Client: A tryptophan lies among the hydrophobic residues of a site on my target, a VRR-NUC domain-containing protein. The binder is a nanobody.

Target: MSFRRAAKVDDNQKQVVALFRKHGWYVLIISQLKNCCDIIVSKRGVTIAIEIKDGKKPPSGRKLSEGELKFKSEWQGLYELVVCDEDVININNKSFEK

Starting design: QVQLVESGGGLVQAGDSLRLSCAASGRTFGVIFDGWFRQALGKEREFVAVIMSKGGSTYYTDSVKGRFTISRDNAKNTVYLQMNSLKPEDTAVYYCARLQRRGDGSSSGENTEFYWGQGTQVTVSS

Predicted starting complex, target first:
């Protein structure tokens, strides 16, 4: 049970990373640095810090921790929460709108 | 606009220390963070250490915590990675990285870019 849950979490990040790359984003994985965001993505001069949360949790369970909020406040750039593949598509579409 | 040049890499024995330096030139405001990432042969790049420009918070990956220290000398516009108790697993090309707002005349305050150098090889033999 616990191994399947851990594998699902790893697979979710892998799926998000793969989808960003499919849409032409350069992806840097930073999730091993506790309290940072999970990945940083960059395309055509746009760079975004991405936090990946479990989309199965209720909205309140997808909140940023105190450590993550500190990172976000120091980041001073674009920051997005991703809980599903559609979030990646929406980020890609809106990043280059006029 | 911004150039990053690494130095200090080399071939050392397990247990040795090295200090990597990353000299930045060009525009020095708008920096969001500096960091070091590494890439071992056949593996993806991984961040090792980060220091935030605002607040100065530092972050490390678990495998180097307690052995590596990132620091910044603002007067020299230089970032350091002190690497102690080196292990063969630390063998990689090390890149310094800077995330900084672009100074290209964009009207968007959200335009930022990663900059990184050409890398410096660290090889740790047993």
């Amino acid at each position: 049970m616990s191994f399947r849950r851990a594998a699902k979490v790893d697979d979710n990040q892998k799926q998000v990373v793969a989808l960003f790359r499919k849409h032409g984003w350069y992806v840097l994985i930073i999730s091993q640095l506790k309290n940072c965001c999970d990945i940083i993505v960059s395309k055509r001069g746009v760079t975004i810090a991405i936090e990946i949360k479990d989309g199965k949790k209720p909205p309140s369970g997808r909140k940023l921790s105190e450590g993550e909020l500190k990172f976000k406040s120091e980041w001073q750039g674009l920051y997005e929460l991703v809980v599903c593949d559609e979030d990646v598509i929406n980020i890609n579409n809106k990043s280059f709108e006029k | 606009q911004v150039q990053l040049v690494e130095s200090g890499g080399g071939l050392v024995q397990a247990g040795d220390s090295l200090r990597l330096s990353c000299a930045a030139s060009g525009r020095t405001f708008g920096v969001i963070f500096d960091g070091w990432f590494r890439q071992a042969l056949g593996k993806e790049r991984e961040f090792v250490a980060v220091i935030m420009s605002k607040g100065g918070s530092t972050y490390y990956t678990d495998s180097v915590k307690g052995r590596f220290t990132i620091s910044r000398d603002n007067a020299k516009n230089t970032v350091y990675l002190q690497m102690n108790s080196l292990k063969p697993e630390d063998t990689a090309v090390y890149y310094c990285a800077r995330l900084q707002r672009r100074g290209d005349g964009s009207s968007s305050g959200e335009n930022t870019e990663f900059y990184w150098g050409q890398g410096t090889q660290v090889t740790v033999s047993s």

What forms the interface?

Consultant: All structures and binding outcomes here are computed rather than measured. Numbering is sequential along each chain. Target Trp75 meets binder Ile32, Phe33, Met52 and Leu99, drawn from all three CDR loops. Between them, binder Phe47, Tyr59 and Phe114 cover target Leu28, Leu33, Ile40 and Phe71.

Client: What's the binding outcome of G109Q?

Consultant: No meaningful shift is predicted. In CDR3, the glycine has no stable contact, while glutamine hydrogen-bonds to the backbone of target Gln76 and rests against Gly77. New contacts need not bring a gain, and the edit is left out.

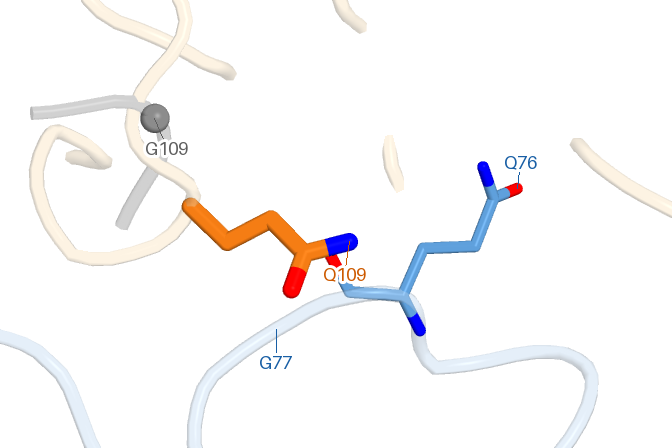
G109Q by target Gln76 and Gly77, with the old side chain gray, the new one orange and target residues blue. Only one of the repeated predictions is pictured each time, with dashes for its possible hydrogen bonds; only those that persist from model to model count as bonds in the text.

Client: Characterise the effect of M52K+L99F.

Consultant: Unfavourable: predicted binding suffers. Binder Met52 touches target Phe71, Glu74 and Trp75, and binder Leu99 touches target Thr47 and Trp75. The variant cannot be placed reliably. Either charge or extra bulk beside the tryptophan could be responsible.

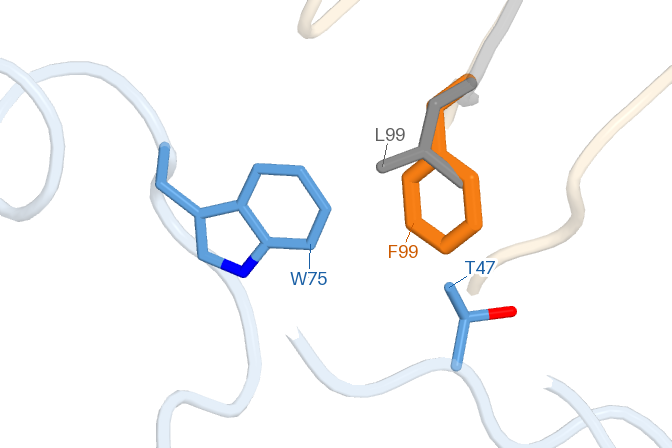
L99F laid onto the earlier pose, with target Thr47 and Trp75.

Client: Does G55D make a better or a worse binder?

Consultant: A worse one, as modelled. This CDR2 glycine only grazes target Glu74, and the variant's position is uncertain. Aspartate might repel that glutamate or strain the loop.

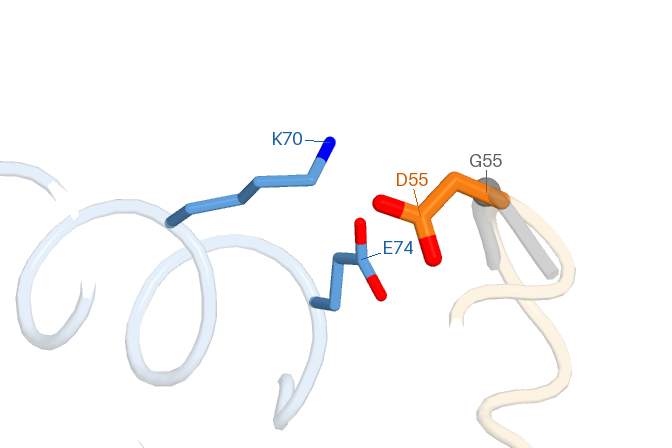
G55D laid onto the earlier pose, near target Lys70 and Glu74.

Client: True or false: S57R strengthens binding.

Consultant: False; binding is predicted to weaken. The CDR2 serine hydrogen-bonds to target Glu74, whereas arginine lies against target Lys70, probably trading that bond for repulsion between positive charges. Binder Phe47 also loses target Leu28, and binder Val50 loses target Leu33.

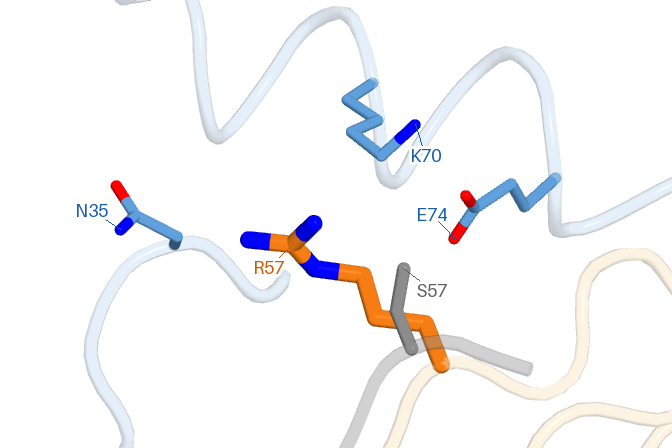
S57R with target Asn35, Lys70 and Glu74.

Client: What does Y59L+R102K do to binding?

Consultant: A large reduction is predicted. Tyr59 in CDR2 spans target Leu33, Asn35, Cys36 and Phe71, while Arg102 in CDR3 has no lasting contact. Losing the ring is the likelier cause, but the edits come together and yield no dependable pose.

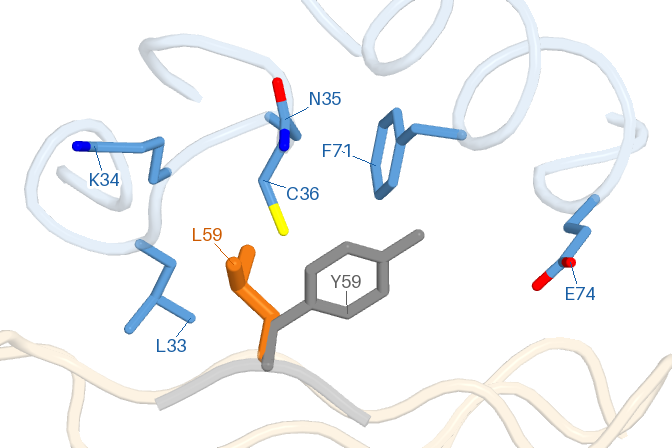
Y59L laid onto the earlier pose, near target Leu33, Asn35, Cys36 and Phe71.

Client: How would you characterise F114H?

Consultant: Unfavourable for predicted binding. Phe114 in CDR3 sits against target Leu28 and Ile40. The variant's placement is unclear, but a smaller, more polar ring plausibly suits those hydrocarbon side chains less well.

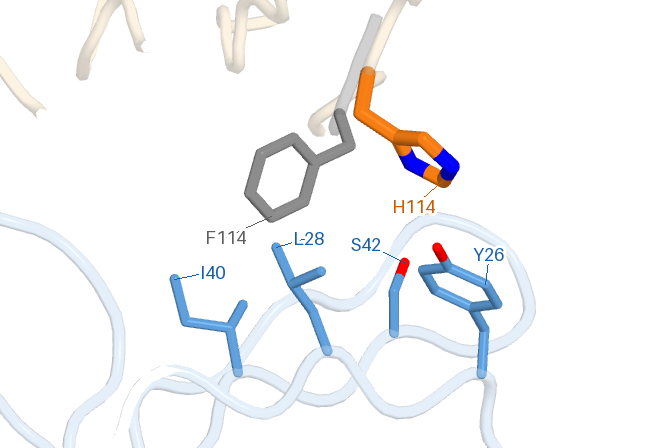
F114H with target Tyr26, Leu28, Ile40 and Ser42.

Client: Is the binder better or worse with F33I+L99K?

Consultant: Far worse, by prediction. Phe33 in CDR1 contacts target Ile40 and shares target Trp75 with binder Leu99. No trustworthy pose emerges afterwards. Burying lysine's charge could be costly, though the lost ring may matter too.

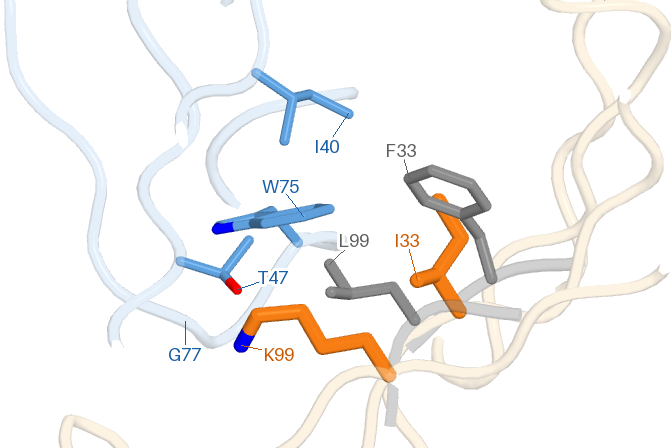
F33I+L99K with target Ile40, Thr47, Trp75 and Gly77.

Client: True or false: N111D improves binding.

Consultant: False; computed binding is essentially unchanged. The CDR3 asparagine just brushes target Gly45 and Val46, and aspartate makes no persistent contact, so little seems to be at stake.

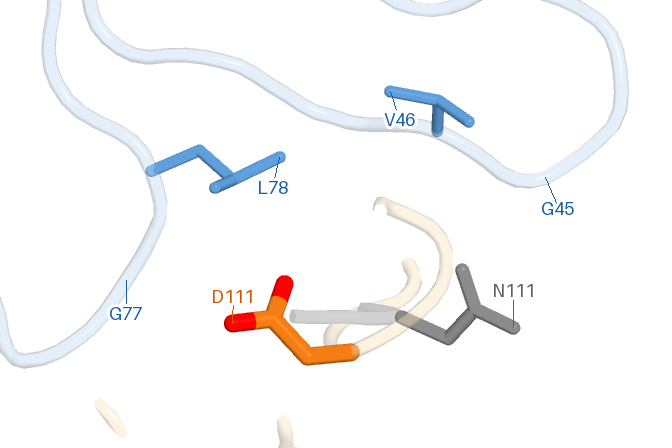
N111D near target Gly45, Val46, Gly77 and Leu78.

Client: What's the outcome of F114L?

Consultant: A predicted reduction. Phenylalanine's packing against target Leu28 and Ile40 gives way to an uncertain pose. Since both leucine and histidine fall short, the position seems to need size as well as hydrophobicity.

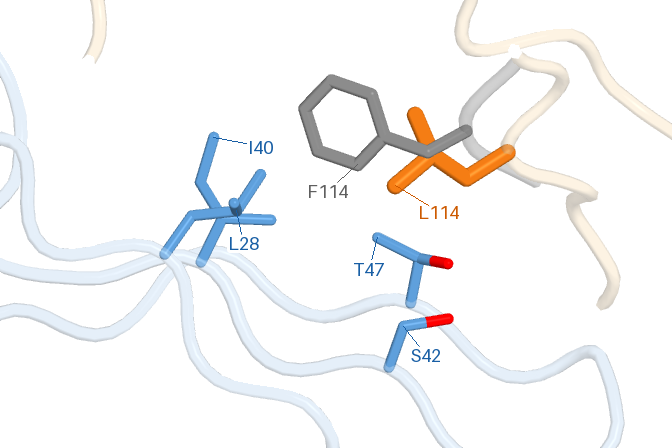
F114L with target Leu28, Ile40, Ser42 and Thr47.

Client: Characterise the effect of M52L.

Consultant: Favourable: predicted binding improves, making this the best design so far in place of the starting one. Leucine keeps methionine's contacts with target Phe71, Glu74 and Trp75, and binder Ile32 now reaches target Gln76. A less flexible hydrophobic side chain may fill the same space at a lower cost in lost motion.

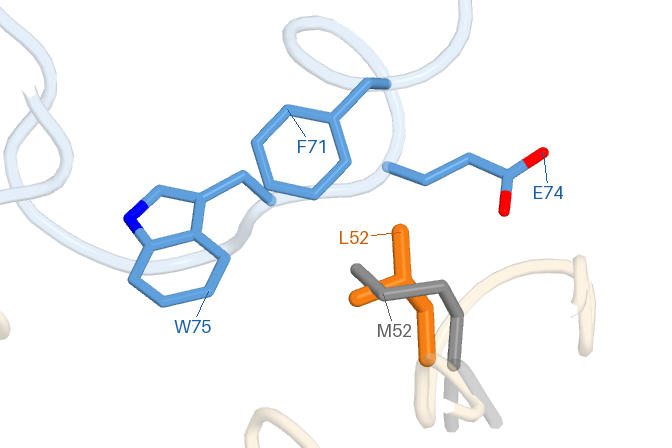
M52L against target Phe71, Glu74 and Trp75.

Client: Does adding F33M+G109Q make that binder better or worse?

Consultant: Better, as modelled, and both edits join M52L in the best design so far. Binder Met33 keeps target Trp75 but gives up Ile40. Binder Gly109 skims target Leu78, while its replacement has no stable partner. Elsewhere, binder Thr112 regains a backbone hydrogen bond to target Thr47, binder Thr61 leaves target Gln32, and binder Arg101 loses a hydrogen bond to the backbone of target Gln76.

G109Q alone is neutral in the starting design, but no trial isolates F33M, and these mixed contact changes don't readily explain the gain.

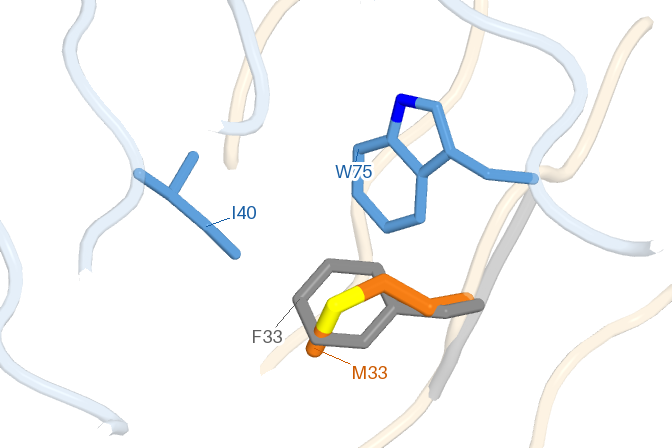
F33M with target Ile40 and Trp75.

Client: True or false: F29S+R101P strengthens binding.

Consultant: False; predicted binding stays about the same. Neither position, in CDR1 and CDR3 respectively, holds the target before or after. Binder Glu113 picks up target Gly45 without evident benefit, and the pair is not kept.

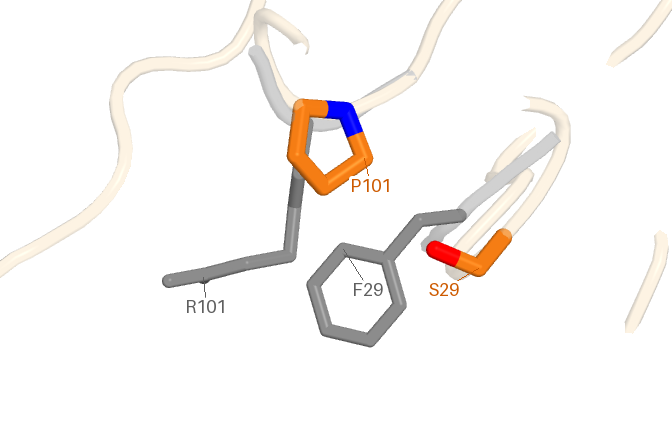
F29S+R101P, with no target residue near enough to draw.

Client: What's the binding outcome of R102F+D104P?

Consultant: No meaningful shift in the prediction. In CDR3, phenylalanine settles against target Gly45, which arginine hardly reaches. Binder position 104 has no steady contact either way.

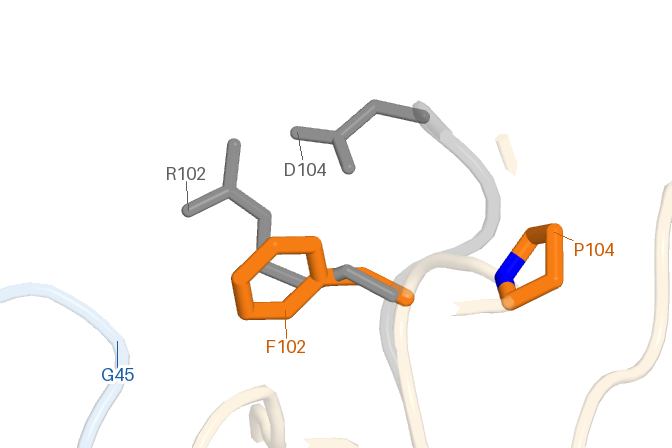
R102F+D104P with target Gly45.

Client: Characterise R102F by itself.

Consultant: Neutral: modelled binding is unaltered. The same contact with target Gly45 forms, suggesting that the proline masks no benefit. Neither edit is carried forward.

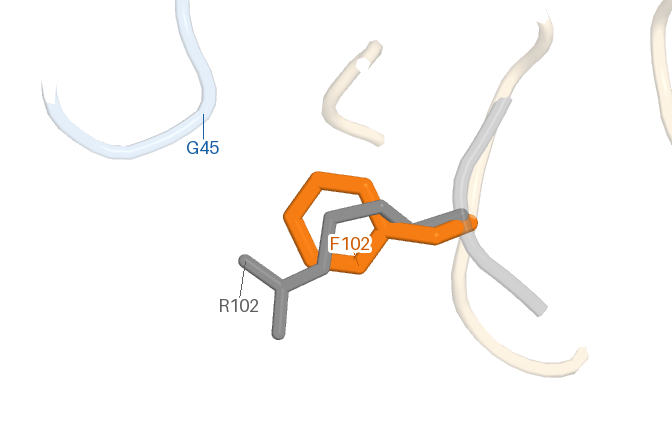
R102F beside target Gly45.

Client: Does L99Y+F114I give a better or a worse binder?

Consultant: A far worse one is predicted. Binder Tyr99 keeps leucine's contacts with target Thr47 and Trp75 and adds Ile40. However, where binder Phe114 covers target Leu28, Ile40 and Thr47, isoleucine merely grazes Leu28. Binder Thr112 also loses its backbone hydrogen bonds to target Gly45 and Thr47. New packing of binder Met33 on target Ile40, and binder Phe37 on target Leu28, apparently cannot compensate. This fits the other Phe114 replacements, though tyrosine may share the blame.

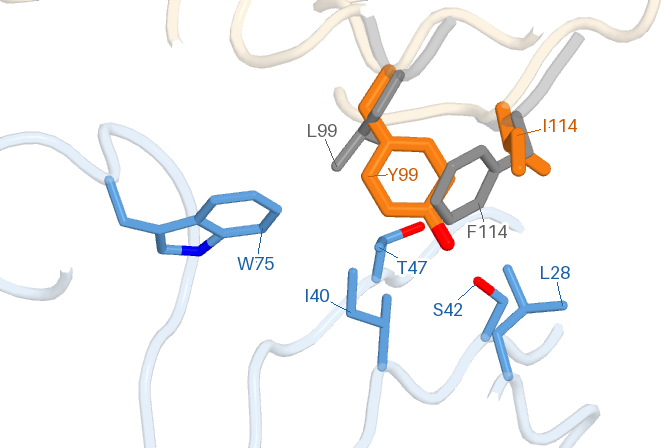
L99Y+F114I with target Leu28, Ile40, Thr47 and Trp75.

Client: True or false: Y59V tightens binding.

Consultant: False; predicted binding gets much weaker. The variant has no reliable pose, and valine is probably too small to replace tyrosine across target Leu33, Asn35, Cys36 and Phe71. This single edit supports the suspicion about Y59L.

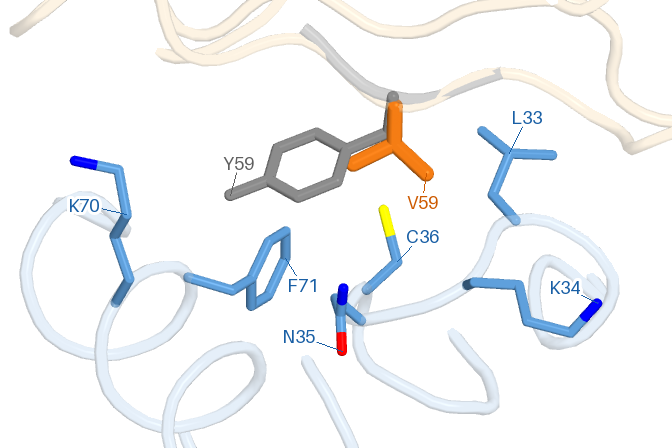
Y59V laid onto the earlier pose, near target Leu33, Asn35, Cys36 and Phe71.

Client: What comes of L52T+T112N?

Consultant: A large reduction in predicted binding. Binder Leu52 lies against target Phe71, Glu74 and Trp75. Thr112 in CDR3 pairs backbone to backbone with target Gly45 and makes both backbone and side-chain hydrogen bonds to target Thr47. The variant cannot be positioned with confidence, so poorer packing, disturbed bonding or both could be at fault.

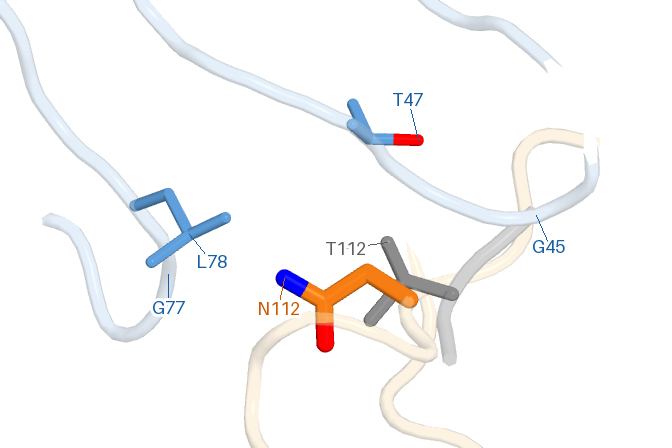
T112N with target Gly45, Thr47, Gly77 and Leu78.

Client: Characterise the effect of S57L+T112I.

Consultant: Strongly unfavourable: predicted binding suffers badly. Binder Leu57 touches target Lys70 and Glu74 but lacks serine's hydrogen bonds to that glutamate. Binder Ile112 retains the backbone bonds, yet swaps threonine's side-chain bond to target Thr47 for packing. Binder Leu52 also loses target Trp75, and binder Phe114 loses target Thr47. Hydrophobic contact seems a poor substitute for these hydroxyls, though their shares cannot be separated.

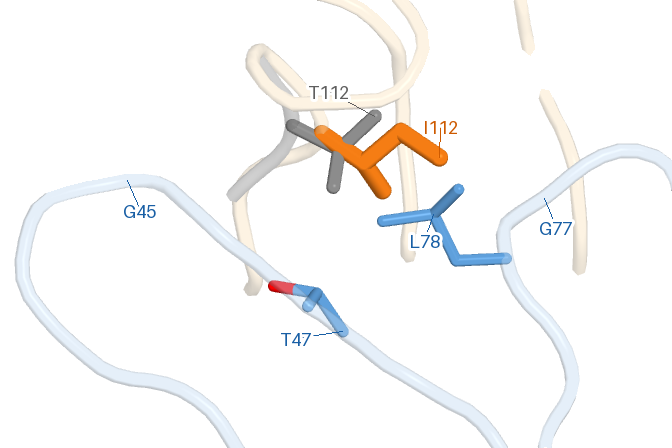
T112I with target Gly45, Thr47, Gly77 and Leu78.

Client: Which design is best overall?

Consultant: The one carrying F33M+M52L+G109Q. It is predicted to bind far better than the start, with a confidently modelled interface.

Final design: QVQLVESGGGLVQAGDSLRLSCAASGRTFGVIMDGWFRQALGKEREFVAVILSKGGSTYYTDSVKGRFTISRDNAKNTVYLQMNSLKPEDTAVYYCARLQRRGDGSSSQENTEFYWGQGTQVTVSS

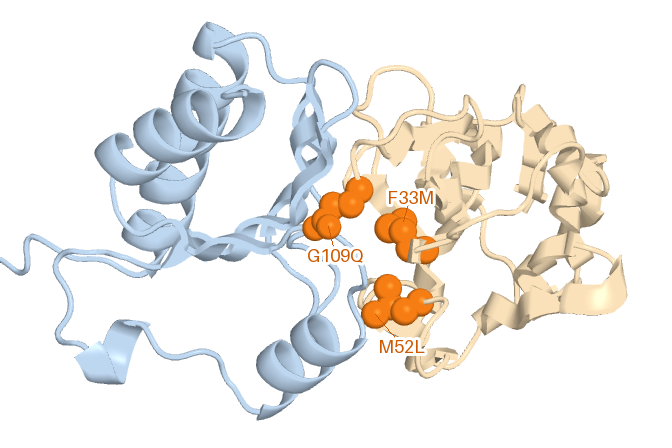
The final complex, with the target pale blue, the binder pale orange and the side chains changed from the start as orange spheres.

Client: What does this target want from a binder?

Consultant: The predictions favour uncharged, hydrophobic side chains around target Trp75, supplied by binder Ile32, Met33, Leu52 and Leu99. They favour large aromatic rings too: binder Tyr59 over target Leu33 and Phe71, and binder Phe114 over target Leu28 and Ile40, with framework Phe47 and Trp116 extending the packing. Small hydroxyl residues appear to suit the polar spots, with binder Ser57 bonding to target Glu74 and binder Thr112 to target Gly45 and Thr47.

They argue against shrinking binder positions 59 or 114, or placing aspartate at 55 or arginine at 57. Less certainly, because the evidence comes from paired edits, they disfavour lysine or threonine at 52, lysine or aromatics at 99, and replacing Thr112. Extra contacts at the fringe, such as that of binder Phe102, offer little predicted benefit.